# Designing a minibinder against a barstar family protein

The target is a barstar family protein from Variovorax paradoxus, and the sequence studied may be one domain of it. Its binding site combines acidic, aromatic and small residues on helices with a neighbouring proline-containing loop. The binder is an 81-residue minibinder that meets this surface with two helices.

Target sequence: MQANKMNMSEGVLIARKDDIQEVCEEKAKRGWKVFDMPSGISNKLEFFDAVRAVLPLDPPLHTDGENWDALNDSLWAGLHSLRIPGSIIVWRESDSLKNDFSSDFENALGVFNSIANTISDPKYGGGFSSHLIVFLVEN

Starting binder sequence: SSSAEERRALLRRLEDIIYSIVFRLRQYIQERTEAAEEALAAPPTPEAAAEKEEVERISAALISIIETLREILKVLYRLRQ

Folding the sequences together gives this model.
Amino acid sequence: MQANKMNMSEGVLIARKDDIQEVCEEKAKRGWKVFDMPSGISNKLEFFDAVRAVLPLDPPLHTDGENWDALNDSLWAGLHSLRIPGSIIVWRESDSLKNDFSSDFENALGVFNSIANTISDPKYGGGFSSHLIVFLVEN
Amino acid sequence: SSSAEERRALLRRLEDIIYSIVFRLRQYIQERTEAAEEALAAPPTPEAAAEKEEVERISAALISIIETLREILKVLYRLRQ
Repeated sequence: MQANKMNMSEGVLIARKDDIQEVCEEKAKRGWKVFDMPSGISNKLEFFDAVRAVLPLDPPLHTDGENWDALNDSLWAGLHSLRIPGSIIVWRESDSLKNDFSSDFENALGVFNSIANTISDPKYGGGFSSHLIVFLVEN
Repeated sequence: SSSAEERRALLRRLEDIIYSIVFRLRQYIQERTEAAEEALAAPPTPEAAAEKEEVERISAALISIIETLREILKVLYRLRQ
């Protein structure tokens, strides 16, 4: 594993497909859920369409706006409401967004990191703790 | 145009404002918690321990406020729908 964060329990990590598959299989045995983002997301609208389609959101996000703060809250609550030990988001071809819209890519990572840092702390979740790992797939 | 369109626009603005407040409150709690934890990583002083306890009290109050704001967001989502 070349990414320094592969051995950490949470956060945004860059990893190769085979390493990700091994972790996903191990975590699934422990009750974690895996969410696969569509590949080739290349702009902010496509990113929000993907999160509305794939990720647990509470409340759902309106289709007439892309609000990073709303995503942060709704995804946190959606993941927490699953009442499972953790979740994995797998994001293939994230460079499609990063290369052309680096600010939106940074905002998306900021949301994922913010959730990963807070969802595991039981004071935010009424005594329940969950974990989030986001894999950016390295080809 | 209509009063219904204006009502929906105002509700969206209110939702956006409340989401921003929730985000900033969570960020503040995280930053204060991290700073208090770092202060205790060295040999802890009574001042560092007291600060951590104060941060925990403030955090609990702010989390309660966040929960209230999230209930408002759920109502606003239903009204805007």

All structures and binding effects described here are computed predictions, not experimental observations. Each step makes one or more swaps in the binder and is compared with the baseline, the best design up to that point.

## Around the target's Asp64 and Asp69

The first step is Arg12→Ile in helix 1, where the arginine forms a salt bridge with the target's Asp64 and a hydrogen bond to its backbone. The swap is expected to reduce affinity and is dropped. No reliable binding arrangement emerges, perhaps because this design still depends on polar links that isoleucine cannot make.

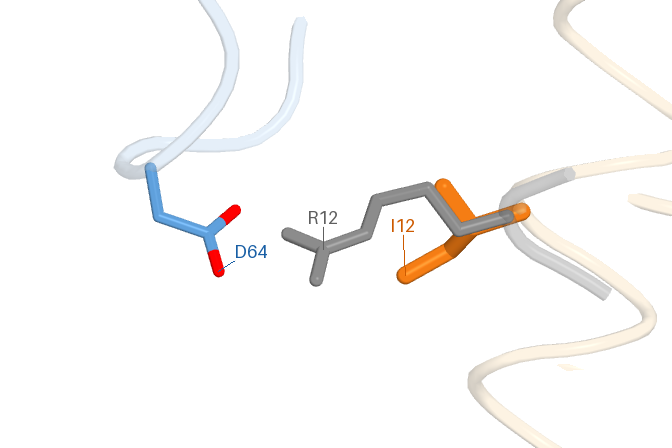
Arg12→Ile beside the target's Asp64, with the old side chain in gray, the new one in orange and target residues in blue. Throughout, dashed lines are the polar contacts of just the one model drawn; the text follows the consensus of the predictions, so the two can differ.

Phe23→Ser replaces a helix 1 ring that lies against the target's Asp69. The calculation favors this variant, which becomes the baseline. Serine keeps the contact and adds a hydrogen bond to Asp69, and a hydroxyl is probably a better neighbour for a carboxylate than a nonpolar ring.

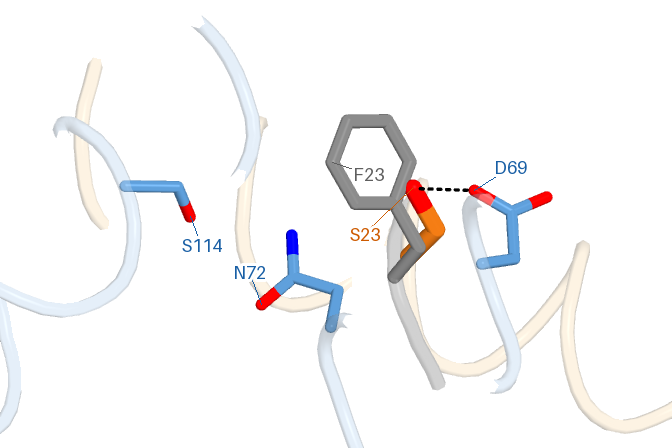
Phe23→Ser with the target's Asp69, Asn72 and Ser114.

Arg12→Phe again removes the arginine paired with the target's Asp64. The result is expected to be a weaker binder and is set aside. Phenylalanine rests on the target's His62, but the salt bridges to Asp64 from both binder positions 12 and 80 disappear. At this stage, the new packing apparently does not repay that loss.

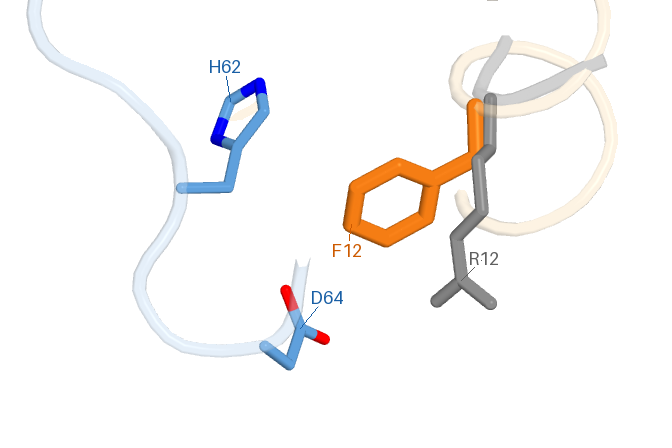
Arg12→Phe with the target's His62 and Asp64.

The next step combines Val22→Ile, Ser59→Thr and Arg80→Ser. Val22 grazes the target's Asp73, Ser59 sits against its Lys123, and Arg80 hydrogen-bonds and stacks with its His62 while pairing with Asp64. Together the swaps are expected to enhance affinity, and all three are carried forward.

Ile22 and Thr59 keep much the same contacts, while Ser80 only brushes His62. The binder's Arg12 and Glu15 now lie against that histidine, and its Tyr19 gains a hydrogen bond to the target's Ser74, although its Thr33 loses one to Lys123. Shortening residue 80 may let helix 1 settle closer, but no single swap can be credited.

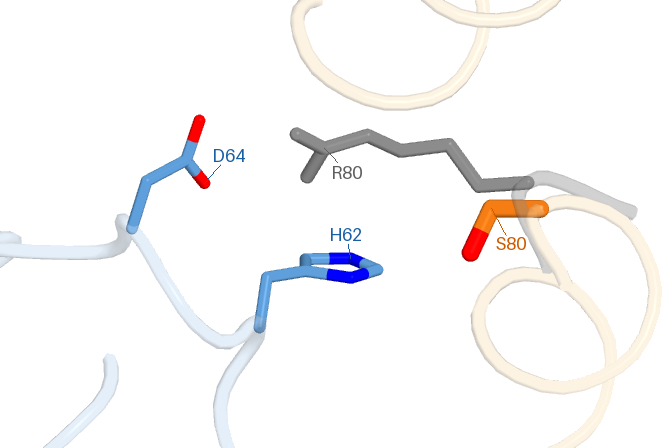
Arg80→Ser with the target's His62 and Asp64.

## The target's Lys123, Tyr124 and Asn67

Ile63→Val shortens a helix 2 side chain that contacts the target's Lys123 and Tyr124. Predicted affinity is essentially unchanged, so isoleucine stays. Valine reaches only Tyr124, which suggests that the lysine contact adds little.

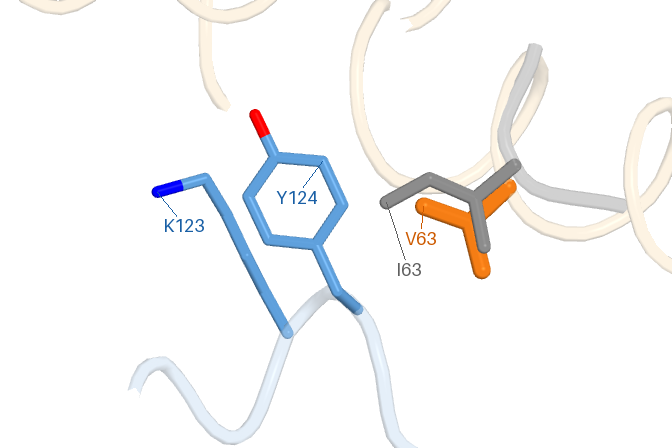
Ile63→Val with the target's Lys123 and Tyr124.

In helix 1, Asp16→Asn alters a hydrogen-bond partner of the target's Asn67. The calculation has no clear preference, and the baseline stands. Asparagine preserves the bond, so the negative charge seems unnecessary here.

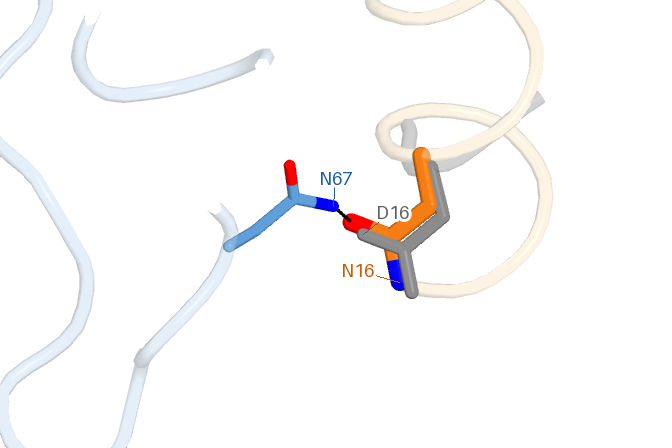
Asp16→Asn with the target's Asn67.

## The target's Asp73 and the loop from Asp58 to His62

Ser20→Asp, Arg26→Ser and Leu73→Glu are made together. The binder's Ser20 lightly touches the target's Asp69, its Arg26 forms a salt bridge with the target's Asp73, and its Leu73 skims that same aspartate. This combination is strongly disfavored by the calculation and is discarded. The model cannot place the binder with confidence. Adding acids and removing a base opposite an acidic surface plausibly causes repulsion, though the individual effects cannot be separated.

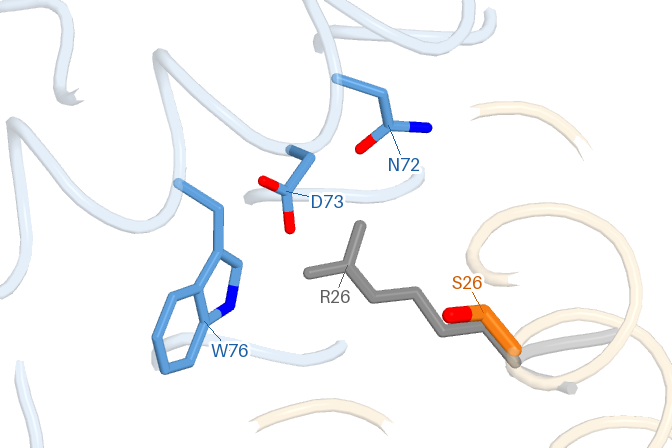
Arg26→Ser, laid onto the earlier design's pose, with the target's Asn72, Asp73 and Trp76.

Arg70→Leu changes a helix 2 residue that both rests on the target's Asp73 and forms a salt bridge with it. The variant is expected to be a much weaker binder and is not kept. Leucine still touches Asp73 but cannot balance its charge, the likely cause of the decline. The binder's Ile22 and Lys74 gain packing on the target's Asp73 and Asp58, respectively, while its Tyr19 loses the bond to Ser74 and its Ser23 loses packing on Asp69.

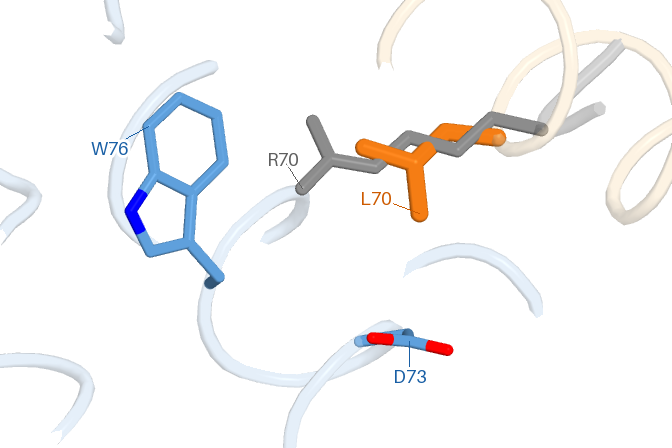
Arg70→Leu with the target's Asp73 and Trp76.

Another step joins Ile63→Phe, Tyr77→Ser and Ser80→His. Ile63 contacts the target's Lys123 and Tyr124, Tyr77 covers its Pro59, Pro60 and His62, and Ser80 is marginally in touch with His62. The set is expected to reduce affinity sharply, leaving the baseline in place. Phe63 retains only Tyr124, and neither Ser77 nor His80 holds a stable contact. The binder's Glu15, Tyr19 and Thr59 also lose interactions. Uncovering the loop is a plausible cause, but the other swaps may contribute.

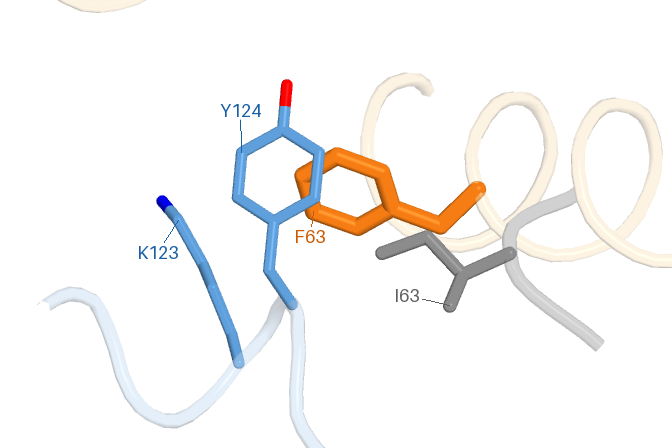
Ile63→Phe with the target's Lys123 and Tyr124.

Tyr77→Glu changes only the ring covering the target's Pro59, Pro60 and His62. The calculation heavily disfavors it, and tyrosine is retained. Glutamate scarcely reaches the prolines, and further links are lost: the binder's Glu15 to His62, Tyr19 to Ser74, and Lys74 to Asp58. Aromatic rings pack well against proline and histidine, so this loop probably needs a broad surface that neither glutamate nor serine offers.

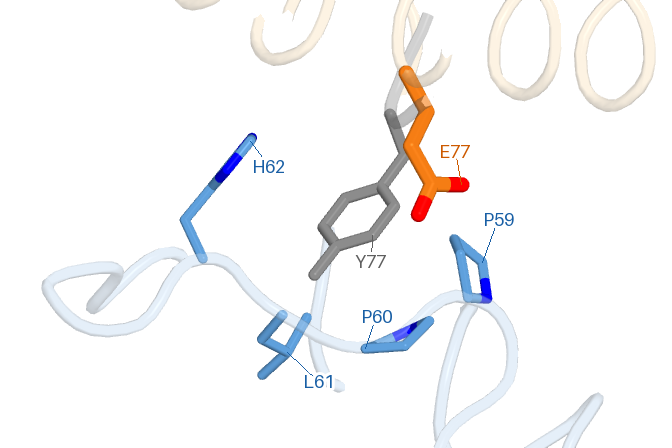
Tyr77→Glu with the target's Pro59, Pro60, Leu61 and His62.

Ile22→Met, Arg70→Met and Lys74→Leu follow as a group. Ile22 is at the fringe of the target's Asp73, Arg70 lies against and pairs with that residue, and Lys74 pairs with the target's Asp58. A far weaker binder is expected, and none of the swaps is adopted. The binding geometry becomes uncertain. Removing the positive partners of both aspartates is the likely explanation, consistent with the earlier leucine at position 70.

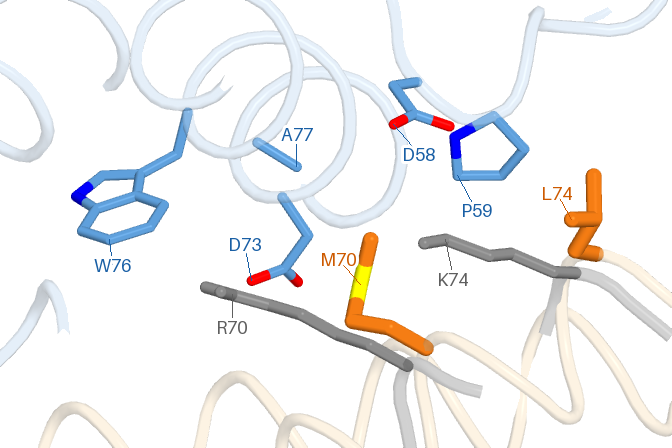
Arg70→Met and Lys74→Leu with the target's Asp58, Pro59, Asp73, Trp76 and Ala77.

Lys74→Arg exchanges the base that pairs with the target's Asp58. This swap is expected to enhance affinity and enters the baseline. Arginine keeps the salt bridge and also leans on the target's Pro59, probably helped by its longer reach and flat guanidinium group. Nearby packing shifts as well: the binder's Ile22 gains contact with Asp73 as its Arg70 loses some, and its Tyr77 eases off Pro59 in this model.

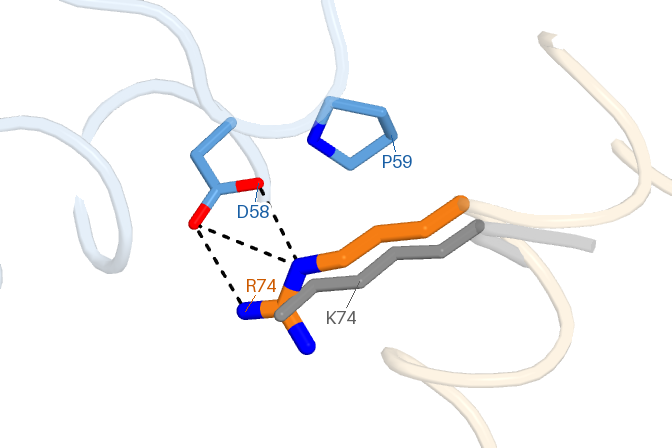
Lys74→Arg with the target's Asp58 and Pro59.

## Helix 1 and the surface around the target's Tyr124

Arg32→Gln concerns a helix 1 residue with no persistent target contact. Affinity is expected to stay about the same, and arginine remains. Glutamine finds no partner either, as suits a position outside the interface.

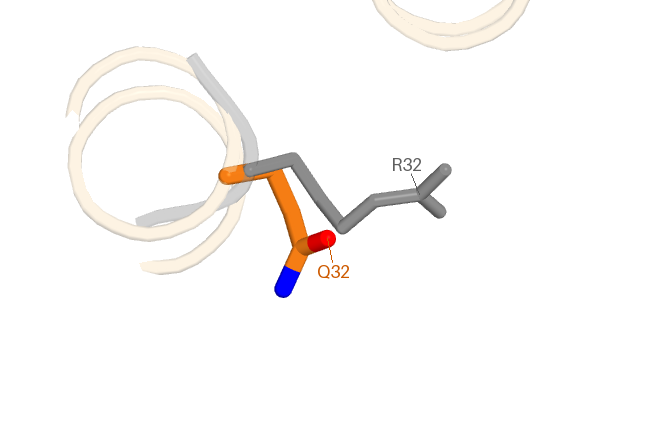
Arg32→Gln, with no target residue close enough to be drawn.

The following step makes Arg12→Ile, Arg26→Met and Gln30→Val. Arg12 lies on the target's His62 and pairs with Asp64, Arg26 pairs with the target's Asp73, and Gln30 grazes its Tyr124. The calculation favors the combination, making it the new baseline.

Ile12 keeps the His62 contact, Met26 settles against the target's Thr118 and Tyr124, and Val30 lightly touches both. The salt bridges from positions 12 and 26 go, as do the binder's Tyr19 bond to Ser74 and Ile63 contact with Lys123. New nonpolar packing may outweigh these losses, particularly with Arg70 still balancing Asp73. Arg12→Ile was disfavored alone in the starting design, so it may be either tolerated in this altered setting or offset by its companions.

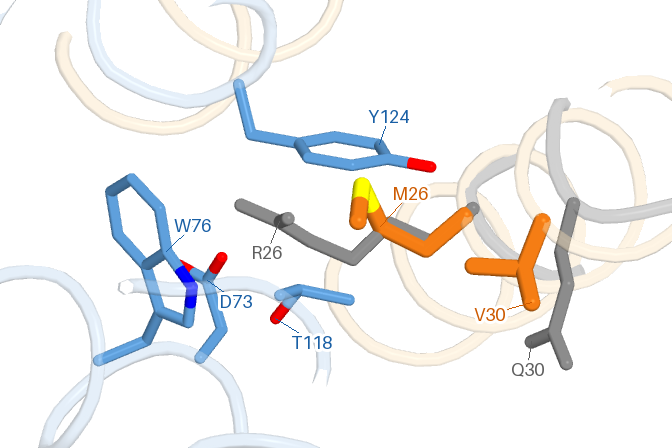
Arg26→Met and Gln30→Val with the target's Asp73, Trp76, Thr118 and Tyr124.

Ile63→Leu reshapes a helix 2 side chain that now contacts only the target's Tyr124. The variant is expected to bind about as well, and the baseline is kept. Leucine also reaches Lys123. The binder's Arg70 shifts from the target's Ala77 onto Asp73 and Trp76, and its Arg74 lies closer against Asp58. These contacts bring no evident gain, suggesting that several aliphatic shapes serve equally at position 63.

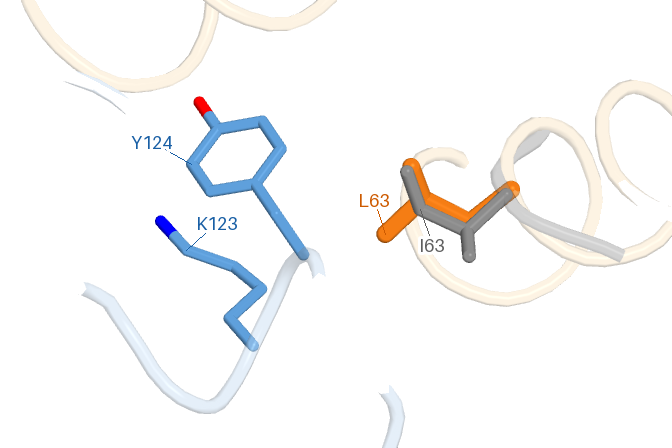
Ile63→Leu with the target's Lys123 and Tyr124.

Ser23→Lys replaces the serine that touches and hydrogen-bonds to the target's Asp69. The calculation finds little difference, so serine stays. Lysine forms a salt bridge with Asp69, and the binder's Leu73 gains contact with the target's Pro59. Either polar partner appears to satisfy this aspartate.

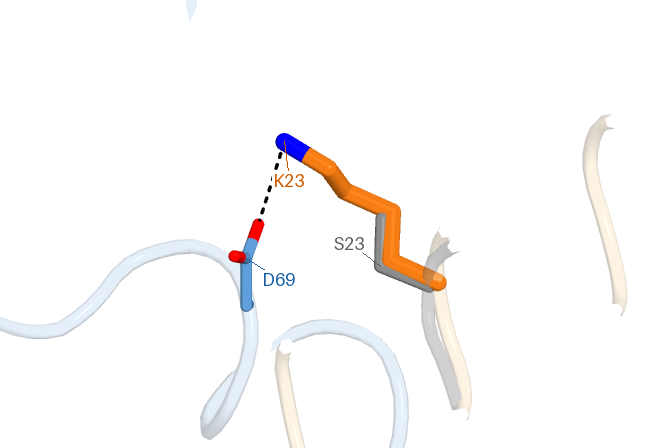
Ser23→Lys with the target's Asp69.

## What the target asks of a binder

The best design carries Arg12→Ile, Val22→Ile, Phe23→Ser, Arg26→Met, Gln30→Val, Ser59→Thr, Lys74→Arg and Arg80→Ser. It is expected to be a much stronger binder than the starting design, and its interface is predicted with confidence.

Final binder sequence: SSSAEERRALLIRLEDIIYSIISRLMQYIVERTEAAEEALAAPPTPEAAAEKEEVERITAALISIIETLREILRVLYRLSQ

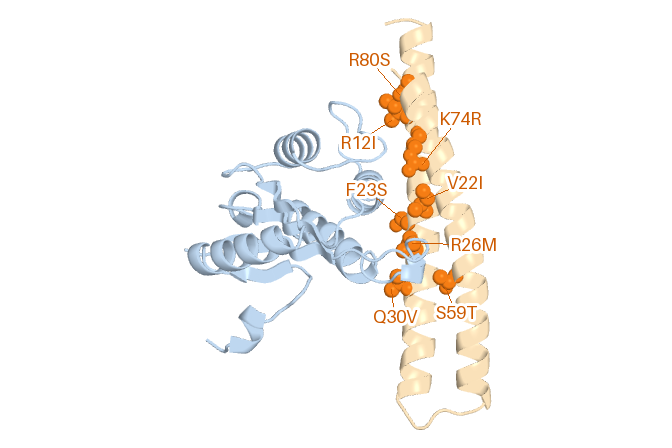
The final complex, with the target in pale blue, the binder in pale orange and side chains that differ from the start as orange spheres.

On binder helix 2, the predictions favor arginine at 70 facing the target's Asp73, arginine at 74 facing Asp58 and Pro59, and tyrosine at 77 across Pro59, Pro60 and His62. A medium-sized aliphatic residue at 63 suits the target's Tyr124.

On helix 1, they favor serine or lysine at 23 beside the target's Asp69 and accept aspartate or asparagine at 16 beside Asn67. Methionine at 26 against the target's Thr118 and Tyr124 is favored as part of a group with Ile12 and Val30. The binder's Tyr19 lies across the target's Asp69, Ala70 and Asp73, its Glu15 bonds to His62, and its Ile29 touches Tyr124, but these positions are never varied.

The predictions argue against a nonpolar residue at binder position 70, a small or acidic residue at 77, and phenylalanine at 23. Less certainly, they disfavor extra acids facing the target's Asp69 and Asp73. Salt bridges to the target's Asp64 appear dispensable in the final design, although replacing the binder's Arg12 on its own is disfavored in the earlier ones.